The putative cysteine protease YraA presents a binder with an awkward chemical problem. The site considered here is rich in carboxylates, which are costly to strip of water, and these lie among small aliphatic side chains and loops with exposed backbone. A partner must cover this surface while satisfying the polar groups that it buries. The binder is a three-helix miniprotein of 80 residues, and each candidate is compared with the parent, meaning the best design up to that point. All structures are predictions, and every statement about binding is drawn from them without experimental measurement.

The target sequence is: MQWRTYDDAGPDGPDPQEDLVSNDLTGKRVAFLVAQSGVEQPELTQPWQAIEDAGAEAVLIAPQAGKVQAFESDVNEAGSFEATLALGDADAATFDAVVLPGGTTNADALRVEEDAVAFLTEHIDAGKPVAVICHGPWTLVETGRLEGKTLTSFPSLQTDLRNAGATWVDEEAHTCPSGGWTLVSSRNPGDLDAFCEAAVAAFA

The starting binder is: QQQPQPLTEAQRKALDQASARLFKKYPEAAEEYKRRNNALKAQFKQGLLPNDRKSRLARNHRFLREFIPEYEARQRRRQQ

Predicted structure:
């Protein structure tokens, strides 16, 4: 079967078989965990759009409800976004999937939030999927759940991830099913198309 | 201190789904819920209740279980 494309392959309209392979997240709730400042904007906004386009409810969760300040290339102030749920109020059991965007200062701040680490640990221990990009894996290191996993990331994290017991690979997107939970990972904003496709597939 | 019976995972998920539907239909309900829940947290902040994560989440869900039917009943009365 040829990968396509799209579409409306000619005048024939959609093939019913293509509908059977489409990734539909209707009824799913997807948590986006960020710090109050520092998230890499495209790593938040593009996966957010992909998740909503697939039919899921996306929820932005930060240490405090309210404004989240995004950046581009770590140092260029970008837009702001509204977190509708504080980490201390977020029950992992009520979510189906987690996305961890990057941003160097975002990931560095988030990994010391006890409620973020608890949320992720509870989510992972329930066998639910995670998609993580760029520096986002720093927060996963804190969970102690990377032993035996294979993932990619921003390349500077390699030693940290190996020290956490993982195998690091240099891939545009990597899907790791081991240990009873699926982990999708990517390196940087240039990988976002592949990241979003893999994340939606893993969350289905 | 006596603990209310914990809600099950299925009950908590159903409450979060029901609240998402309510807050989508009535955005002002989300602000009222937040304000009232924060006021309750302030009453218990001084260590009067267990402050671990599971206990905090359980209190939030118990309040939500009361809030949703109360708010819906209020809206039905306004529409009569």
């Amino acid at each position: 079967m040829q990968w396509r494309t799209y579409d409306d392959a000619g005048p024939d309209g959609p093939d019913p078989q293509e509908d059977l392979v489409s990734n539909d997240l209707t009824g799913k709730r997807v948590a986006f965990l960020v710090a109050q400042s520092g998230v890499e904007q495209p790593e938040l906004t593009q996966p957010w759009q992909a998740i909503e386009d697939a039919g899921a409810e996306a929820v932005l969760i930060a240490p405090q409800a309210g404004k989240v300040q995004a950046f581009e290339s770590d140092v260029n102030e970008a837009g702001s976004f509204e977190a509708t749920l504080a980490l201390g109020d977020a029950d992992a059991a009520t979510f189906d999937a987690v996305v961890l965007p990057g941003g160097t200062t975002n990931a560095d701040a988030l990994r010391v939030e006890e409620d973020a680490v608890a949320f992720l640990t509870e989510h992972i221990d329930a066998g639910k999927p995670v998609a993580v990009i760029c520096h986002g894996p720093w927060t996963l290191v804190e969970t102690g759940r990377l032993e035996g996993k294979t993932l990619t990331s921003f390349p500077s994290l390699q030693t940290d991830l190996r020290n956490a017991g993982a195998t690091w690979v240099d891939e545009e997107a990597h899907t790791c099913p081991s240990g009873g939970w699926t982990l999708v990972s990517s390196r940087n904003p240039g990988d976002l198309d592949a990241f979003c496709e893999a994340a939606v597939a893993a969350f289905a | 201190q006596q603990q209310p019976q914990p809600l099950t995972e299925a009950q908590r998920k159903a409450l979060d789904q029901a609240s998402a539907r309510l807050f989508k239909k009535y955005p002002e309900a989300a602000e009222e819920y937040k304000r009232r829940n924060n006021a309750l947290k302030a009453q218990f902040k001084q260590g009067l209740l267990p402050n671990d994560r599971k206990s905090r989440l359980a209190r939030n869900h118990r309040f939500l279980r009361e809030f949703i039917p109360e708010y819906e009943a209020r809206q039905r009365r306004r529409q009569q």

The first candidate, N37Y in helix 2, shows greatly reduced predicted binding. The parent's Asn37 makes no steady contact with the target, and the variant cannot be placed with confidence, so the contacts do not explain the loss.

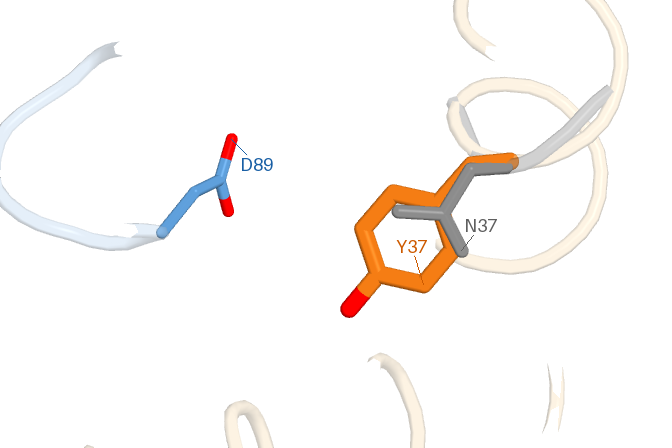
N37Y laid onto the parent's pose near target Asp89, with the old side chain gray, the new one orange and target residues blue. In every panel, a dashed line is a polar contact in that particular model; a bond that most other predictions lack is treated as absent in the text.

With K13D in helix 1, predicted binding is sharply reduced. Binder Lys13 lies against target Thr94 and forms a salt bridge with Asp96. The variant has no reliable pose, but a short, negative side chain would plausibly give up both interactions.

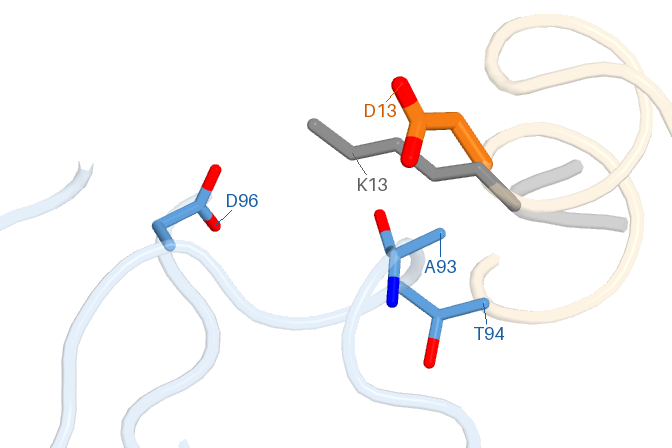
K13D on the parent's pose, beside target Ala93, Thr94 and Asp96.

The helix 3 replacement H61M reduces predicted binding. Binder His61 rests on target Asp91, whereas methionine only grazes Asp89 and Asp91. Helix 1 also shifts its contacts, gaining a hydrogen bond to target Glu57 and losing the salt bridge to Asp96. A polar ring may suit this acidic loop better than a flexible thioether.

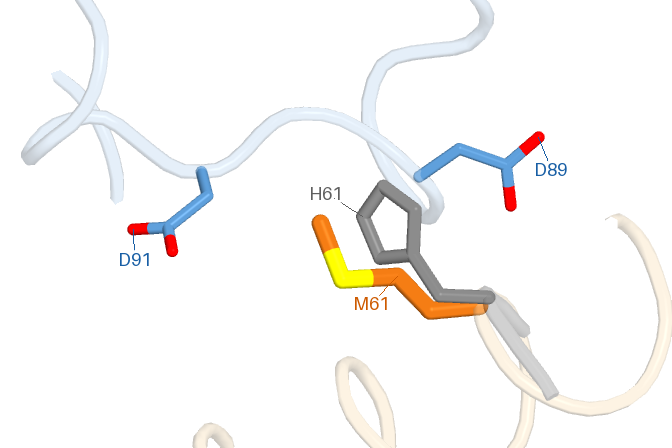
H61M near target Asp89 and Asp91, with the parent laid onto the new pose.

H61K, at the same position, reduces predicted binding severely and leaves no dependable model of the complex. Positive charge near target Asp91 thus appears insufficient, and the two replacements together suggest that the shape or hydrogen-bonding geometry of histidine matters.

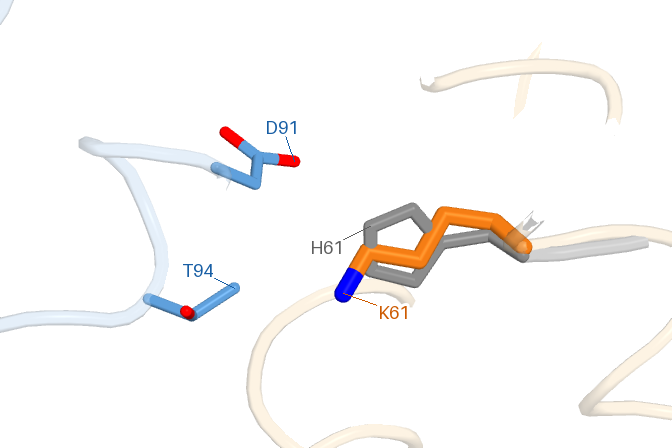
H61K on the parent's pose, beside target Asp91 and Thr94.

For A20H/L57S, predicted binding is much reduced. In the parent, Ala20 scarcely reaches target Glu57, while Leu57 covers target Asp89 and Asp91. Histidine might crowd the first site and serine might leave the second exposed, but the pose is uncertain and the effects cannot be separated.

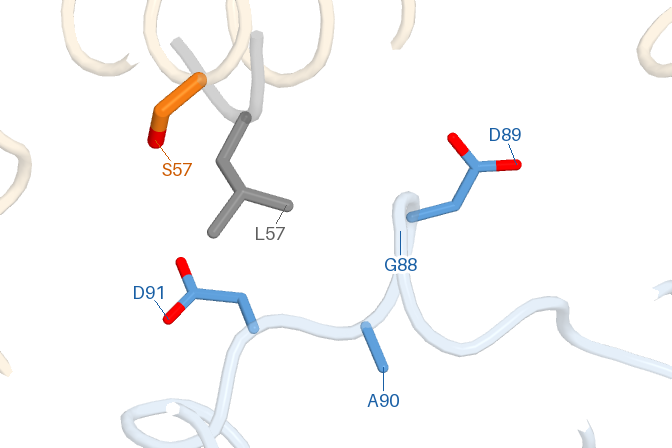
L57S on the parent's pose, beside target Gly88 through Asp91.

K13S strongly reduces predicted binding, with no trustworthy placement of the binder. Since serine is neutral, charge repulsion cannot explain both results at this position. A likelier common cause is the loss of the long lysine side chain that reaches target Thr94 and Asp96.

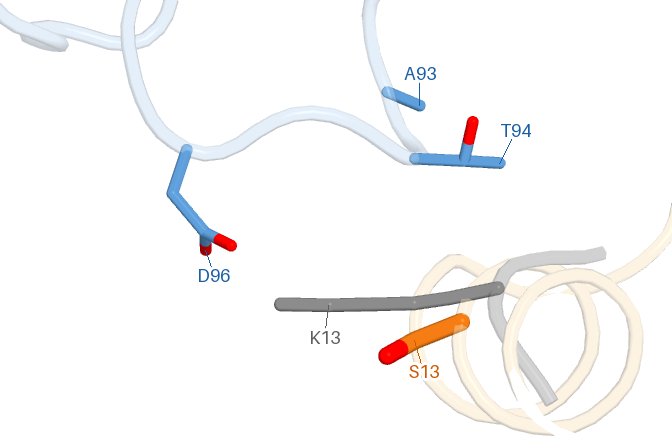
K13S on the parent's pose, beside target Ala93, Thr94 and Asp96.

With K34N in helix 2, predicted binding is greatly improved. Binder Lys34 has no steady partner, whereas asparagine sits against target Gln64 and hydrogen bonds to it and to the Ala65 backbone. A short, neutral amide seems well matched to this loop. Helix 1 gains contacts with target Glu57, Leu85 and Asp91, while the salt bridges from binder Lys13 to target Asp96 and from binder Lys41 to target Asp89 disappear, suggesting that neither is essential. This candidate becomes the parent.

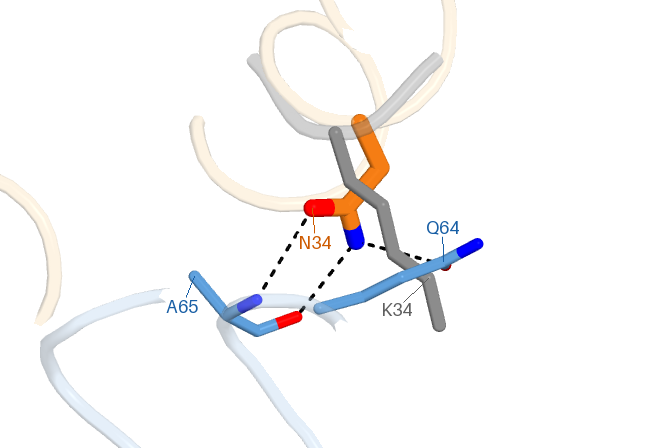
K34N near target Gln64 and Ala65, with the old binder laid onto the new pose.

R12S improves predicted binding further and is carried forward. Serine stays against target Asp91 but gives up the arginine's salt bridge to it. Elsewhere, binder Arg53 gains a hydrogen bond to the backbone of target Leu87 and loses its pairing with Glu122. The smaller side chain may let the binder settle more comfortably over the loop.

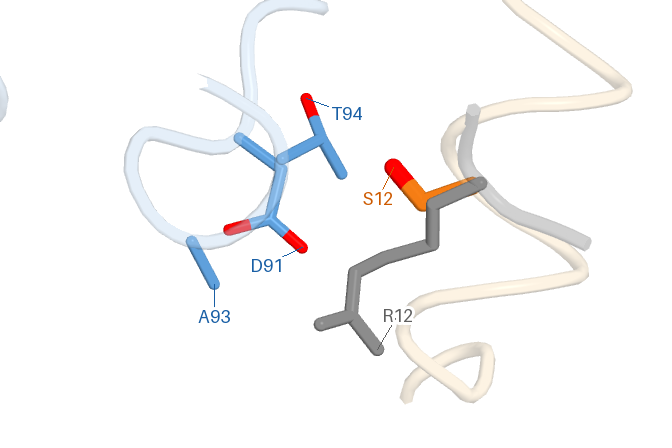
R12S beside target Asp91, Ala93 and Thr94.

K24R leaves predicted binding essentially unchanged, and the parent is retained. Both side chains lean on target Thr84, a contact that presumably needs only the aliphatic stem they share. An added hydrogen bond from binder Asn38 to target Gln64 brings no evident advantage.

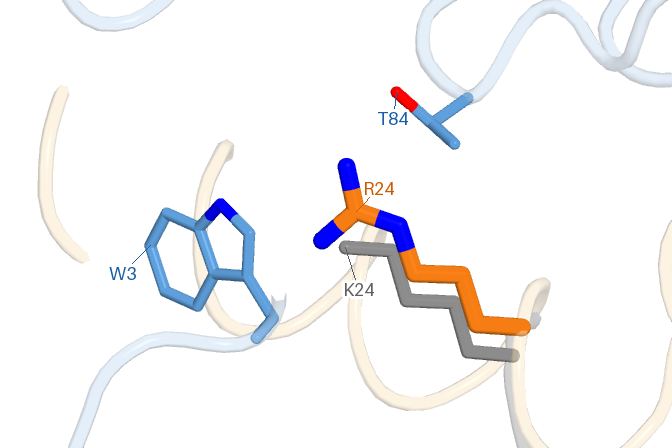
K24R beside target Trp3 and Thr84.

After R53V, predicted binding is drastically reduced and the pose becomes uncertain. Binder Arg53 hydrogen bonds to the backbone of target Leu87 and Ala90, pairs with Asp115, and lies against Asp115 and Ala118. Valine has neither the reach nor the polar groups to bridge loop and helix in this way, which probably accounts for the loss.

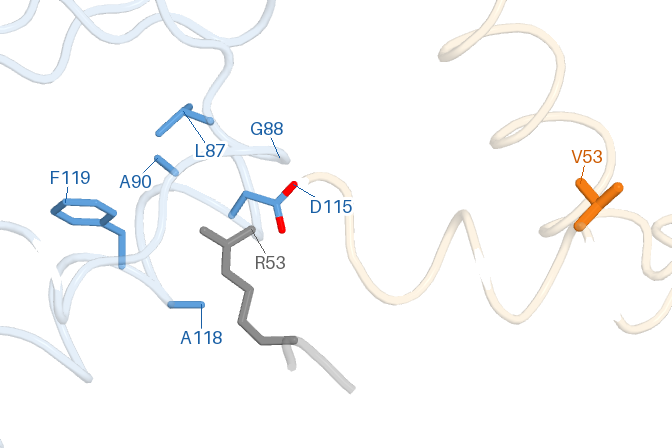
R53V on the parent's pose, near target Leu87, Ala90, Asp115 and Ala118.

For D16A, predicted binding is about the same, and the replacement is not kept. Alanine loses the salt bridge to target Arg29 but preserves the contact with Leu85, and binder Ser19 gains a hydrogen bond to the backbone of target Thr84. The ion pair is apparently dispensable or readily compensated.

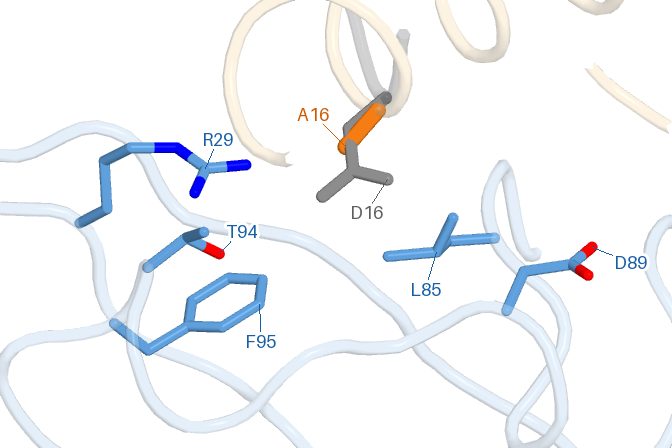
D16A near target Arg29, Leu85 and Thr94.

The pair R56N/L57S greatly reduces predicted binding. Binder Arg56 forms salt bridges with target Glu114 and Asp115, whereas asparagine finds no lasting partner. Binder Ser57 only brushes target Gly88, abandoning the leucine's contacts with Asp89 and Asp91. In addition, binder Arg53 loses its bonds to the target backbone, and binder Tyr33 no longer rests on target Asp89. Helix 3 appears to loosen, although neither replacement is tested alone.

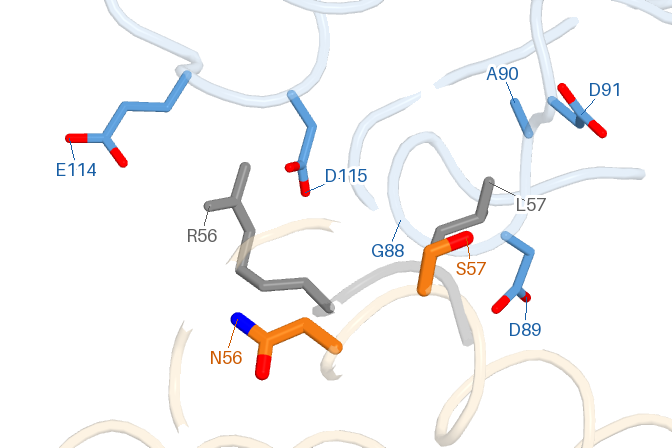
R56N/L57S near target Gly88 through Asp91, Glu114 and Asp115.

With D16P/N34D, predicted binding is heavily reduced. Binder Pro16 still touches target Leu85 but cannot pair with Arg29, and binder Asp34 remains against target Gln64 without the asparagine's hydrogen bonds. Binder Lys13 and Tyr33 lose their packing too. Given the tolerance of D16A, the missing salt bridge is an unlikely cause. Proline may distort helix 1, the lack of a side-chain donor in aspartate may release the loop, or both may contribute.

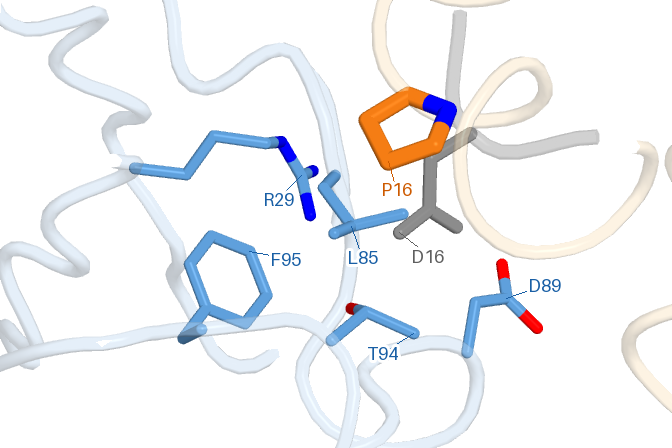
D16P near target Arg29, Leu85 and Thr94.

D16N/N60F gives far lower predicted binding and no credible pose. Asparagine removes the charge facing target Arg29, while phenylalanine replaces the binder amide that sits on target Gly88 and bonds to its backbone. The D16A result points suspicion toward the bulky ring at position 60, but does not establish it as the cause.

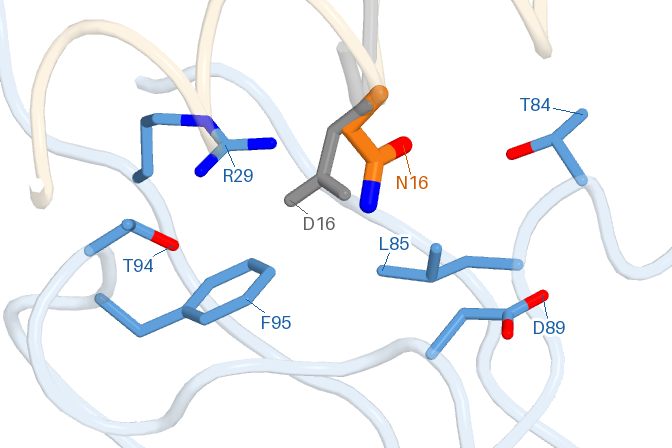
D16N on the parent's pose, near target Arg29, Leu85 and Thr94.

A20V/N37Y improves predicted binding and becomes the parent. Binder Val20 keeps the alanine's contact with target Thr84 and extends to Val59, a natural partner for a branched aliphatic group. Where binder Asn37 hardly meets target Asp89, tyrosine lies on Ala86 and hydrogen bonds to the Gly88 backbone. Polar contacts also rearrange: binder Arg53 regains target Glu122, for example, and binder Asn34 loses its hydrogen bond to target Gln64. Neither replacement can take sole credit, and the contrast with N37Y in the starting binder suggests that the effect of tyrosine depends on the surrounding sequence.

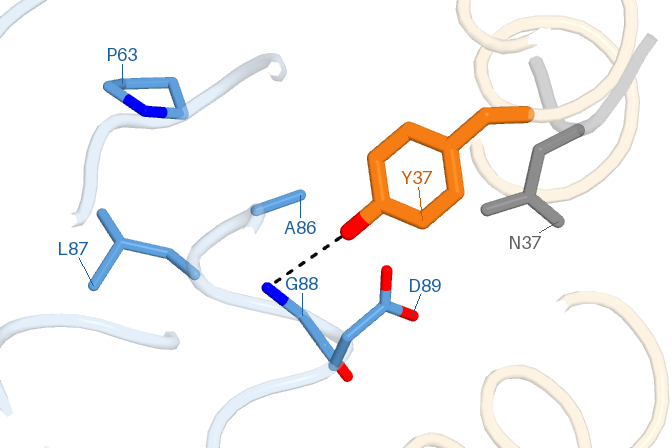
N37Y near target Pro63 and Ala86 through Asp89.

With Y37Q, predicted binding is effectively unchanged, so tyrosine stays. Glutamine trades the contacts with target Ala86 and Gly88 for a hydrogen bond to Asp89, implying that this parent does not need an aromatic ring here.

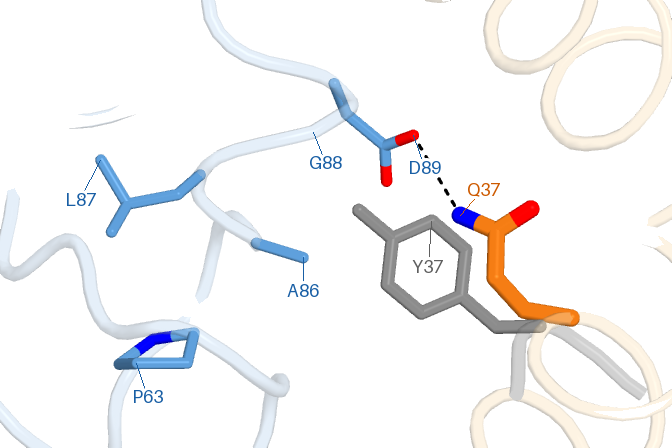
Y37Q near target Pro63 and Ala86 through Asp89.

The best design of the series carries R12S/A20V/K34N/N37Y, and its predicted binding is greatly improved over the start, with a confidently modelled interface. Its sequence is: QQQPQPLTEAQSKALDQASVRLFKKYPEAAEEYNRRYNALKAQFKQGLLPNDRKSRLARNHRFLREFIPEYEARQRRRQQ

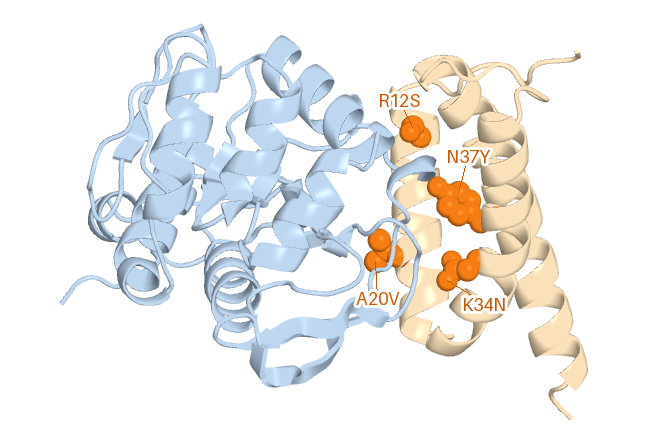
The final complex, with the target pale blue, the binder pale orange and side chains that differ from the start as orange spheres.

The predictions favor a binder that grips the target loop from Thr84 to Asp91 through close packing and hydrogen bonds to its backbone. On binder helix 3, this means arginines at 53 and 56 facing the acidic target helix around Asp115, leucine at 57, a small amide at 60 and histidine at 61. Single replacements support Arg53 and His61, while the other preferences rest on contacts and paired changes. Helix 2 does best with asparagine at 34, beside target Gln64 and Ala65, and in the final context accepts tyrosine or glutamine at 37. Helix 1 favors a small serine at 12, a long lysine at 13 and, more tentatively, valine at 20, whereas 16 tolerates alanine and 24 takes either lysine or arginine.

The predictions argue against shortening binder Lys13 or Arg53 and against a flexible chain in place of His61. Less directly, they disfavor proline at 16, aspartate at 34, serine at 57 and a bulky ring at 60. Acidic as the site is, positive charge appears useful only where it is well placed, and at positions 12 and 34 a smaller, neutral side chain is predicted to bind better.